# Antibody Fv variants against a phage tail assembly protein

The target was a phage tail assembly protein from the Rhizobium/Agrobacterium group, possibly a single domain of it. The site lay mainly on helices and neighbouring loops in its C-terminal half, mixing charged and hydrophobic side chains.

Target sequence: MPDIDFSDYEPLADGASSADHAGDAAGPRIEALEPTAGERSYVLLAPRRVDGEPLRRITLRALTQQDLDDVANGEIASRRLLLCRLAGLHPDIIRSLIWPDSEAIHQMFIDMLPDFLKD

Starting Fv: VH: EVQLQQSGAELVRPGALVKLSCKASGFDIRYFAIHWVKQRPEQGLEWIGRIFPKLDSTIYDPKFQGKASITADTSSNTAYLQLSSLTSEDTAVYYCARAVLQDDAYSFDYWGQGTSVTVSS VL: DIQMTQSPASLSVSVGETVTITCRASENIDDDLAWYQQKQGKSPQLLVYAASNLADGVPSRFSGSGSGTQYSLKINSLQSEDFGNYYCQHEDWFGRITFGGGTKLEIK

Backbone model:
């Protein structure tokens, strides 16, 4: 039963298109009403300082349909790159974490992945 | 220095329940994924599941859903595998192993010595 | 689900020979593959991680290679202590582990 026609509902795909909507003149303006929905965060045992600002917590946003499409089409070619995209962090920041913090972040990321991605 | 010491051999009856232990020394299991692996006599390795204690996160192979329960007690630095409703198919050696992430790939760098479970009628 | 097909299932060779064991994945696994040796009555031991990196203490006669869906473990100048079982292992993006079916290496 297609009692809910998802063709009327566009997914929240802005994570892949950049929040810099300088190019957004071509499409609808879309924003999340509940921007923290589905996100998970982890408080670092060993905080970092990134470009002068403290980084004490790493937050992974929820996956969007665009993220899934980018994995499927090869735009995101590794688990580490998808993790960094959800975190909004440069890979060098992830590589700077002490081992327990890095392990916790990767395991939290694994817990967020939907089962259908393995197919 | 790093060691995983597993509990002793078990001889149990069908339908029973058994709880195996894996005590870690030389590291804090809170920050490592601890995996359990089954090996039936003269057969290969079969993954059961794993726990990451810091997040209280478990993942199981679908074949072991409802059969296996993996827990950890971080105060005793010990992981556990509980097997329920035992049958002869559960007769095996059970290993615990520590996972590490290197070059975006996991491997098991340390293994326990294994616990033999024999289910006999 | 990713399938790992390991071959050969068994192999009988003489000391000094070169052995190659292969592991084929049903889809690209991006070098997320490890090799283990299990001697009779013992726990598995890590030989190779991330397809090609030797674990500490592993003799240099062992090497791992491959990419994509096909990977190999090579043992040059086989020694008598190398007999036993060999397994490949993959971890998917979900943290699930798949082992190859194993290769029994017997020394003539």
């Amino acid at each position: 039963m297609p009692d809910i026609d998802f063709s009327d509902y566009e997914p929240l795909a802005d994570g892949a298109s950049s929040a810099d909507h300088a190019g957004d003149a071509a499409g609808p303006r879309i924003e999340a009403l509940e921007p923290t929905a589905g996100e998970r965060s982890y408080v670092l045992l060993a905080p970092r300082r990134v470009d002068g600002e403290p980084l004490r917590r790493i937050t992974l946003r929820a996956l969007t349909q665009q993220d899934l499409d980018d994995v499927a089409n090869g735009e995101i070619a590794s688990r580490r790159l998808l993790l960094c995209r959800l975190a909004g962090l440069h890979p060098d920041i992830i590589r700077s974490l002490i081992w327990p913090d890095s392990e916790a972040i990767h395991q939290m990321f694994i817990d967020m992945l939907p089962d259908f991605l393995k197919d | 220095e790093v060691q995983l010491q597993q509990s002793g051999a078990e001889l149990v009856r069908p339908g029973a329940l058994v709880k195996l232990s894996c005590k870690a020394s030389g590291f804090d299991i809170r920050y490592f994924a601890i995996h359990w692996v089954k090996q039936r006599p003269e057969q290969g390795l079969e993954w059961i599941g794993r726990i990451f204690p810091k997040l209280d996160s478990t993942i199981y192979d679908p074949k072991f859903q409802g059969k296996a329960s993996i827990t950890a007690d971080t105060s005793s630095n010990t992981a556990y595998l509980q097997l329920s409703s035992l049958t002869s198919e559960d007769t095996a050696v059970y290993y615990c192993a520590r996972a590490v992430l290197q070059d975006d790939a996991y491997s098991f760098d340390y293994w326990g010595q294994g616990t033999s479970v024999t289910v006999s009628s | 689900d990713i399938q790992m097909t390991q071959s050969p299932a068994s192999l009988s060779v003489s000391v000094g020979e070169t052995v190659t064991i292969t592991c084929r994945a049903s889809e690209n696994i991006d070098d997320d593959l490890a090799w283990y040796q299990q001697k009779q009555g013992k726990s598995p031991q890590l030989l190779v991680y991330a397809a090609s990196n030797l674990a500490d203490g592993v003799p240099s006669r062992f090497s791992g290679s491959g990419s994509g869906t096909q990977y190999s473990l090579k043992i040059n100048s086989l020694q008598s202590e190398d007999f036993g079982n060999y397994y490949c292992q993959h971890e998917d993006w979900f943290g699930r582990i798949t082992f190859g079916g194993g290769t029994k290496l017997e020394i003539k």

Nothing was measured: all structures and outcomes came from computational prediction. Numbering runs sequentially along each chain. Binder residues are marked VH or VL, and unmarked residues belong to the target. Each mutant was made from, and compared with, the best design so far, called the template.

## The central helix and the R79 region

The first mutant combined three VH mutations: Y to I at position 31, R to W at position 50, and Y to F at position 106. VH Y31 had packed on L45 and P100, VH R50 had bonded to Q107 and D111, and VH Y106 had hydrogen-bonded to E103 and Q107. In the prediction, the changes seemed to hurt severely. No reliable pose emerged. Losing the charge and hydroxyl that engaged the polar helix was a plausible cause, though no mutation was isolated.

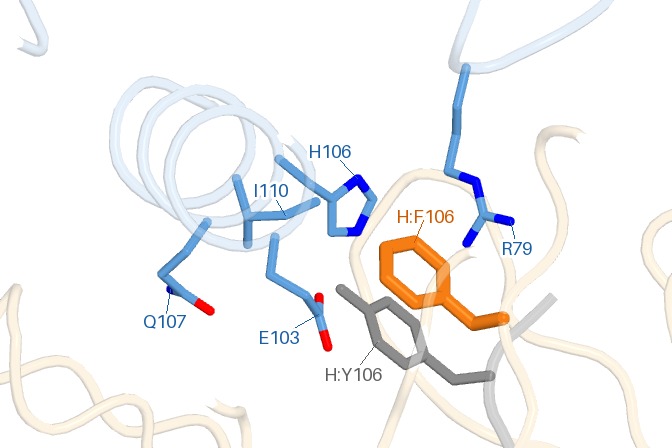
VH Y to F at position 106 near E103, H106 and Q107, with the old side chain gray, the new one orange and target residues blue. The close-ups each come from a single predicted structure, whose polar contacts are dashed; some don't hold up in repeat predictions, and the text doesn't count them.

The next mutant changed VL D to Y at position 32 and VL E to D at position 91. Both original residues had formed salt bridges with R79. With these mutations, the binder likely ranked above the template. VL Y32 packed on R79 and hydrogen-bonded to its backbone, VL D91 kept the salt bridge, and VH D104 gained bonds to R79 and R80. One VL acid may have sufficed for this arginine. This mutant became the template.

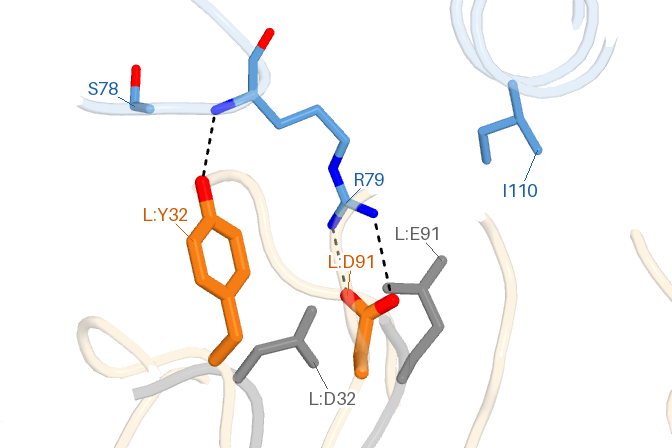
VL D to Y at position 32 and E to D at position 91, with S78, R79 and I110.

Next came VH A to Y at position 33, VH L to E at position 55, and VL D to N at position 92. VH A33 had grazed E103 and Q107, VL D92 had made a backbone hydrogen bond with R79, and VH L55 had rested on Q107 and M108. Predicted binding worsened sharply. The model could not place the binder with confidence. Crowding by the tyrosine, or a new acid near D111, may have contributed.

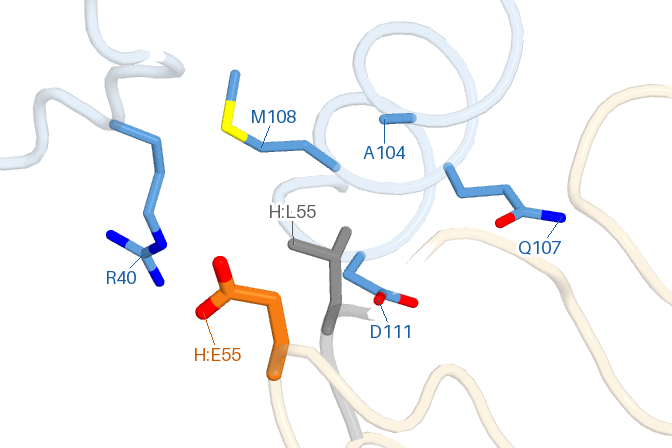
VH L to E at position 55, with Q107, M108 and D111.

VL Y to M at position 32 replaced the ring that lay against R79 and bonded to its backbone. The prediction placed this mutant level with the template, which was retained. Methionine made only marginal contact with R79, and VH D104 lost its salt bridge to R80. The tyrosine's contacts therefore appeared dispensable.

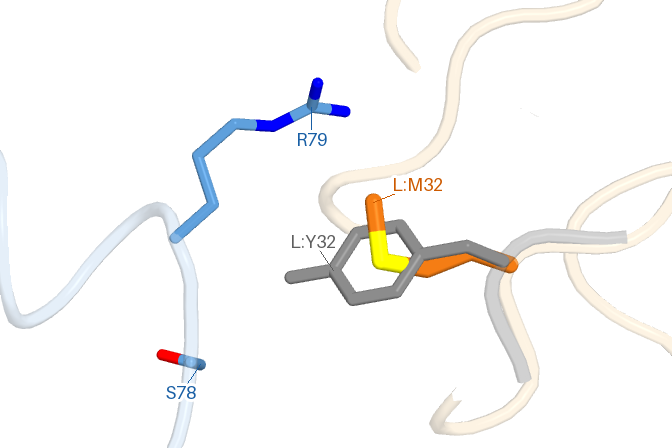
VL Y to M at position 32, beside S78 and R79.

## VL CDR3 and its surroundings

VL D to G at position 92 removed the side chain of a residue that bonded to R79 through its backbone. After this mutation, the binder was predicted to bind more tightly. The backbone bond persisted, VH Y106 gained packing on I110, and VL F94 traded L117 for F109. Shedding an acid that formed no salt bridge may have let the loop settle differently. The glycine was carried forward.

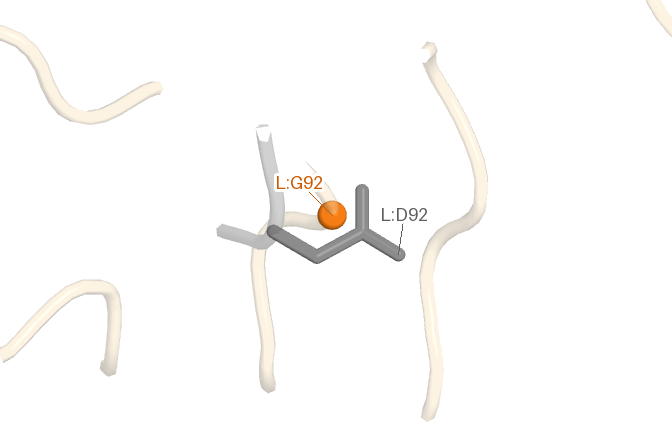
VL D to G at position 92, with no target residue close enough to be drawn.

The following mutant combined VH I to M at position 59, VL D back to E at position 91, and VL F to S at position 94. VH I59 had brushed I110 and K118, VL D91 had paired with R79, and VL F94 had packed on L63, F109 and L113. Carrying these mutations, the binder was predicted to bind better than the template. The pose shifted, and VL S94 packed on D115 and hydrogen-bonded to D119. VL E91 kept the salt bridge, while VH M59 made no stable contact. A small polar residue plausibly suited the target's acidic tail, but the credit could not be divided. All three mutations entered the template.

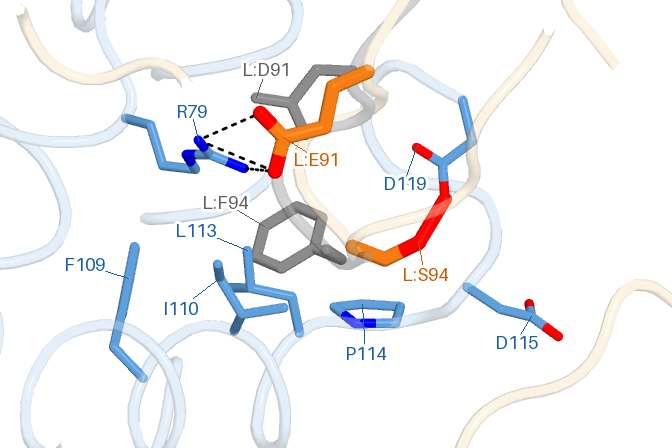
VL F to S at position 94 and D to E at position 91, with R79, L113, D115 and D119.

VL Y to D at position 32 was then paired with VL S to R at position 94. The tyrosine had contacted R79, and the serine D115 and D119. The changes seemed to hurt predicted binding. VL D32 formed a salt bridge with R79 and VL R94 another with D115, but VH D104 lost hydrogen bonds to R79. The restored acid may have competed with VH D104, or the arginine may have been too bulky.

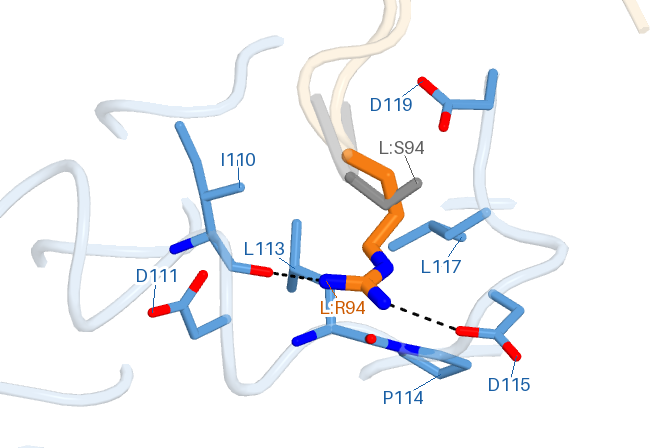
VL S to R at position 94, with L113, P114, D115 and D119.

Another mutant changed VH L to W at position 101 and VL G to Y at position 92. The leucine had touched H106 and bonded through its backbone to E103, as the glycine had to R79. The resulting binder likely ranked alongside the template and was not adopted. VH W101 reached R79, H106 and I110, and VL Y92 packed on D115. Lost bonds from VH D104 to R80 and VH Y106 to E103 may have offset these gains. VL position 92 evidently had room for a ring.

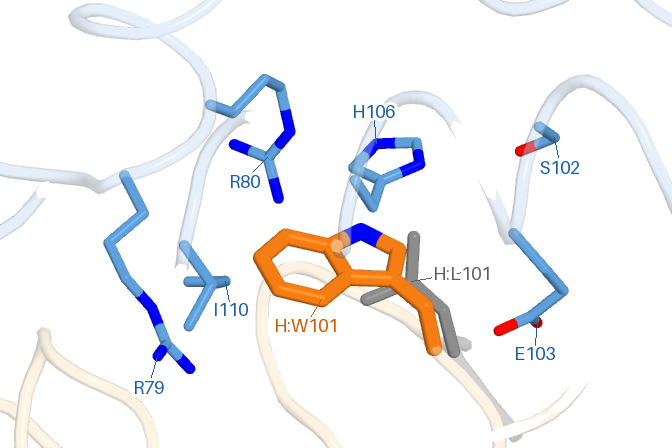
VH L to W at position 101, with R79, E103, H106 and I110.

## The VH loops and the interface rim

VH S to F at position 57 and VH V to R at position 100 were combined with VL G to M at position 92. The serine had hydrogen-bonded to D111, the valine had packed on W99, and the glycine had bonded to R79. Modelled binding worsened greatly. No dependable pose was found. Phenylalanine could not replace the serine's bond and arginine may have fitted poorly against W99, but the individual effects were unresolved.

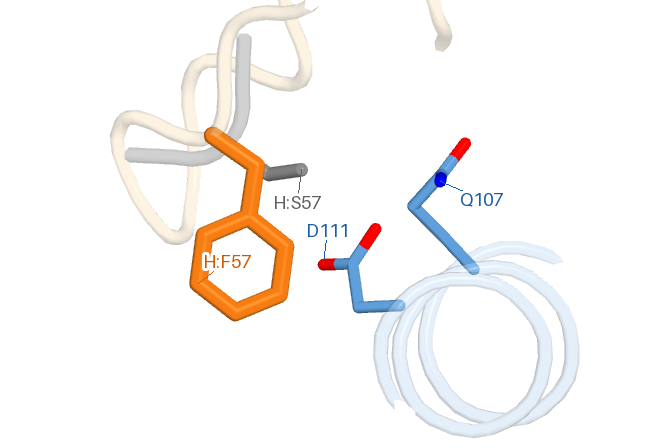
VH S to F at position 57, laid onto the template's pose near Q107 and D111.

VL N to E at position 28 altered a residue that only skimmed K118. The calculation put this mutant on a par with the template, which stayed. The glutamate found no lasting partner, probably because it was too peripheral to hold the lysine.

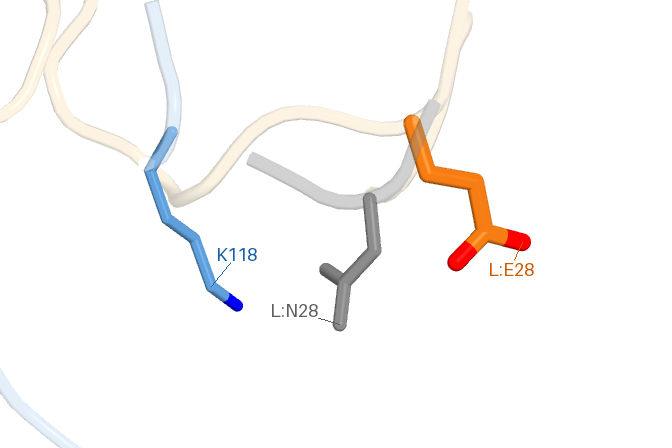
VL N to E at position 28, near K118.

Three VH mutations followed: Y to Q at position 31, F to Y at position 52, and S to T at position 57. The original residues had contacted, respectively, L45 and P100; E103, A104 and Q107; and D111. After these mutations, the binder was expected to bind more loosely. VH Q31 packed on W99 instead, VH Y52 added a hydrogen bond to the A104 backbone, and VH T57 kept the bond to D111. VH F32 and VH L101 lost contacts with E103, suggesting a less favorable seating on the helix.

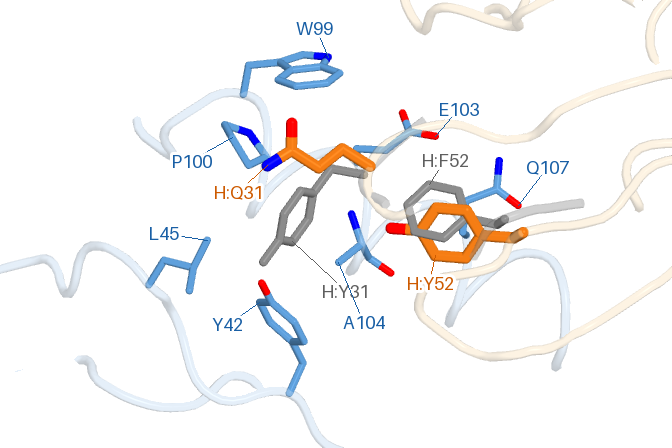
VH F to Y at position 52 and Y to Q at position 31, with L45, W99, P100, E103, A104 and Q107.

VL S to T at position 94 modified the residue facing D115 and D119. Carrying threonine, the binder was predicted to bind like the template, so serine remained. The backbone bond to D119 disappeared, but the side-chain bond and D115 packing survived, consistent with either small hydroxyl residue serving here.

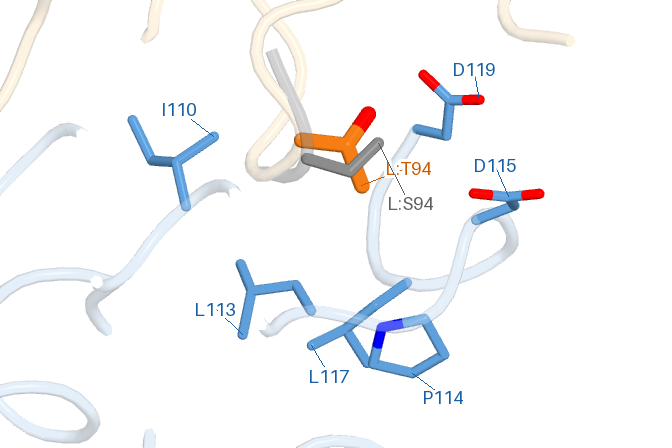
VL S to T at position 94, with L113, D115 and D119.

VH F to L at position 32 was tested with VH A to F at position 105. VH F32 had packed on W99 and E103, while VH A105 had scarcely reached R79. The changes seemed to do nothing to predicted binding and were not kept. Leucine preserved the packing, suggesting that a ring was unnecessary, and VH F105 remained marginal.

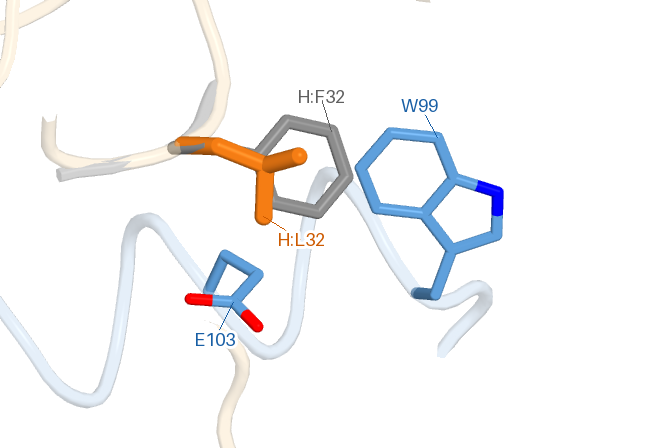
VH F to L at position 32, with W99 and E103.

VH F to Y at position 52 was also combined with VH V to Y at position 100. The phenylalanine had lain on E103, A104 and Q107, and the valine on W99. With this pair, the binder likely ranked below the template. VH Y52 again bonded to the A104 backbone, VH Y100 made no persistent contact, and VH F32 and VH L101 again lost E103. The recurrence cast suspicion on VH Y52, although it was never tested alone.

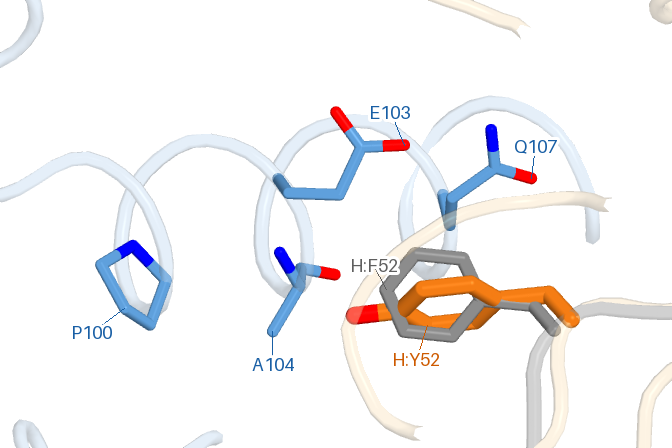
VH F to Y at position 52, with P100, E103, A104 and Q107.

## The resulting interface

The best design carried VH M59 and VL Y32, G92 and S94, with VL E91 restored. It was predicted to bind far better than the starting Fv, with a confidently modelled interface.

Final Fv: VH: EVQLQQSGAELVRPGALVKLSCKASGFDIRYFAIHWVKQRPEQGLEWIGRIFPKLDSTMYDPKFQGKASITADTSSNTAYLQLSSLTSEDTAVYYCARAVLQDDAYSFDYWGQGTSVTVSS VL: DIQMTQSPASLSVSVGETVTITCRASENIDDYLAWYQQKQGKSPQLLVYAASNLADGVPSRFSGSGSGTQYSLKINSLQSEDFGNYYCQHEGWSGRITFGGGTKLEIK

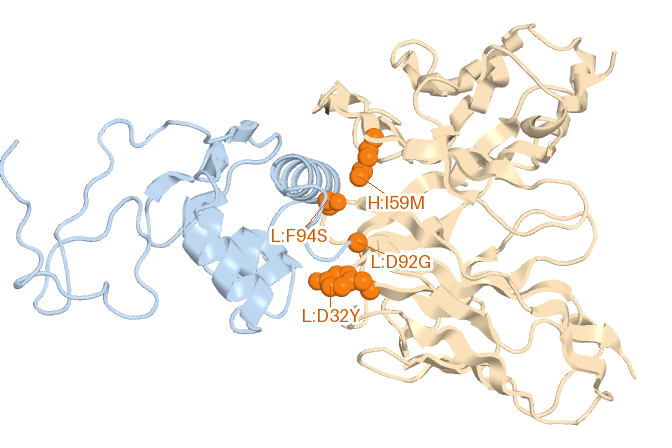
The final complex, with the target pale blue, the binder pale orange and side chains that differ from the start as orange spheres.

Around R79 and R80, the predictions favored acids at VH 104 and VL 91, uncharged tyrosine or methionine at VL 32, and glycine over aspartate at VL 92. VL W93 spanned V71, R79 and L82 and reached the tail, where serine or threonine at VL 94 bonded to D119 and VL D30 paired with K118.

Along the central helix, the favored designs kept VH R50 and a hydroxyl at VH 57 for D111, and VH Y106 for E103. Packing came from VH Y31, F52, L55 and V100, with phenylalanine or leucine at VH 32. On evidence from combined mutations, the predictions argued against removing these polar partners, enlarging VH 100, adding a hydroxyl at VH 52, or pairing an acid at VL 32 with arginine at VL 94.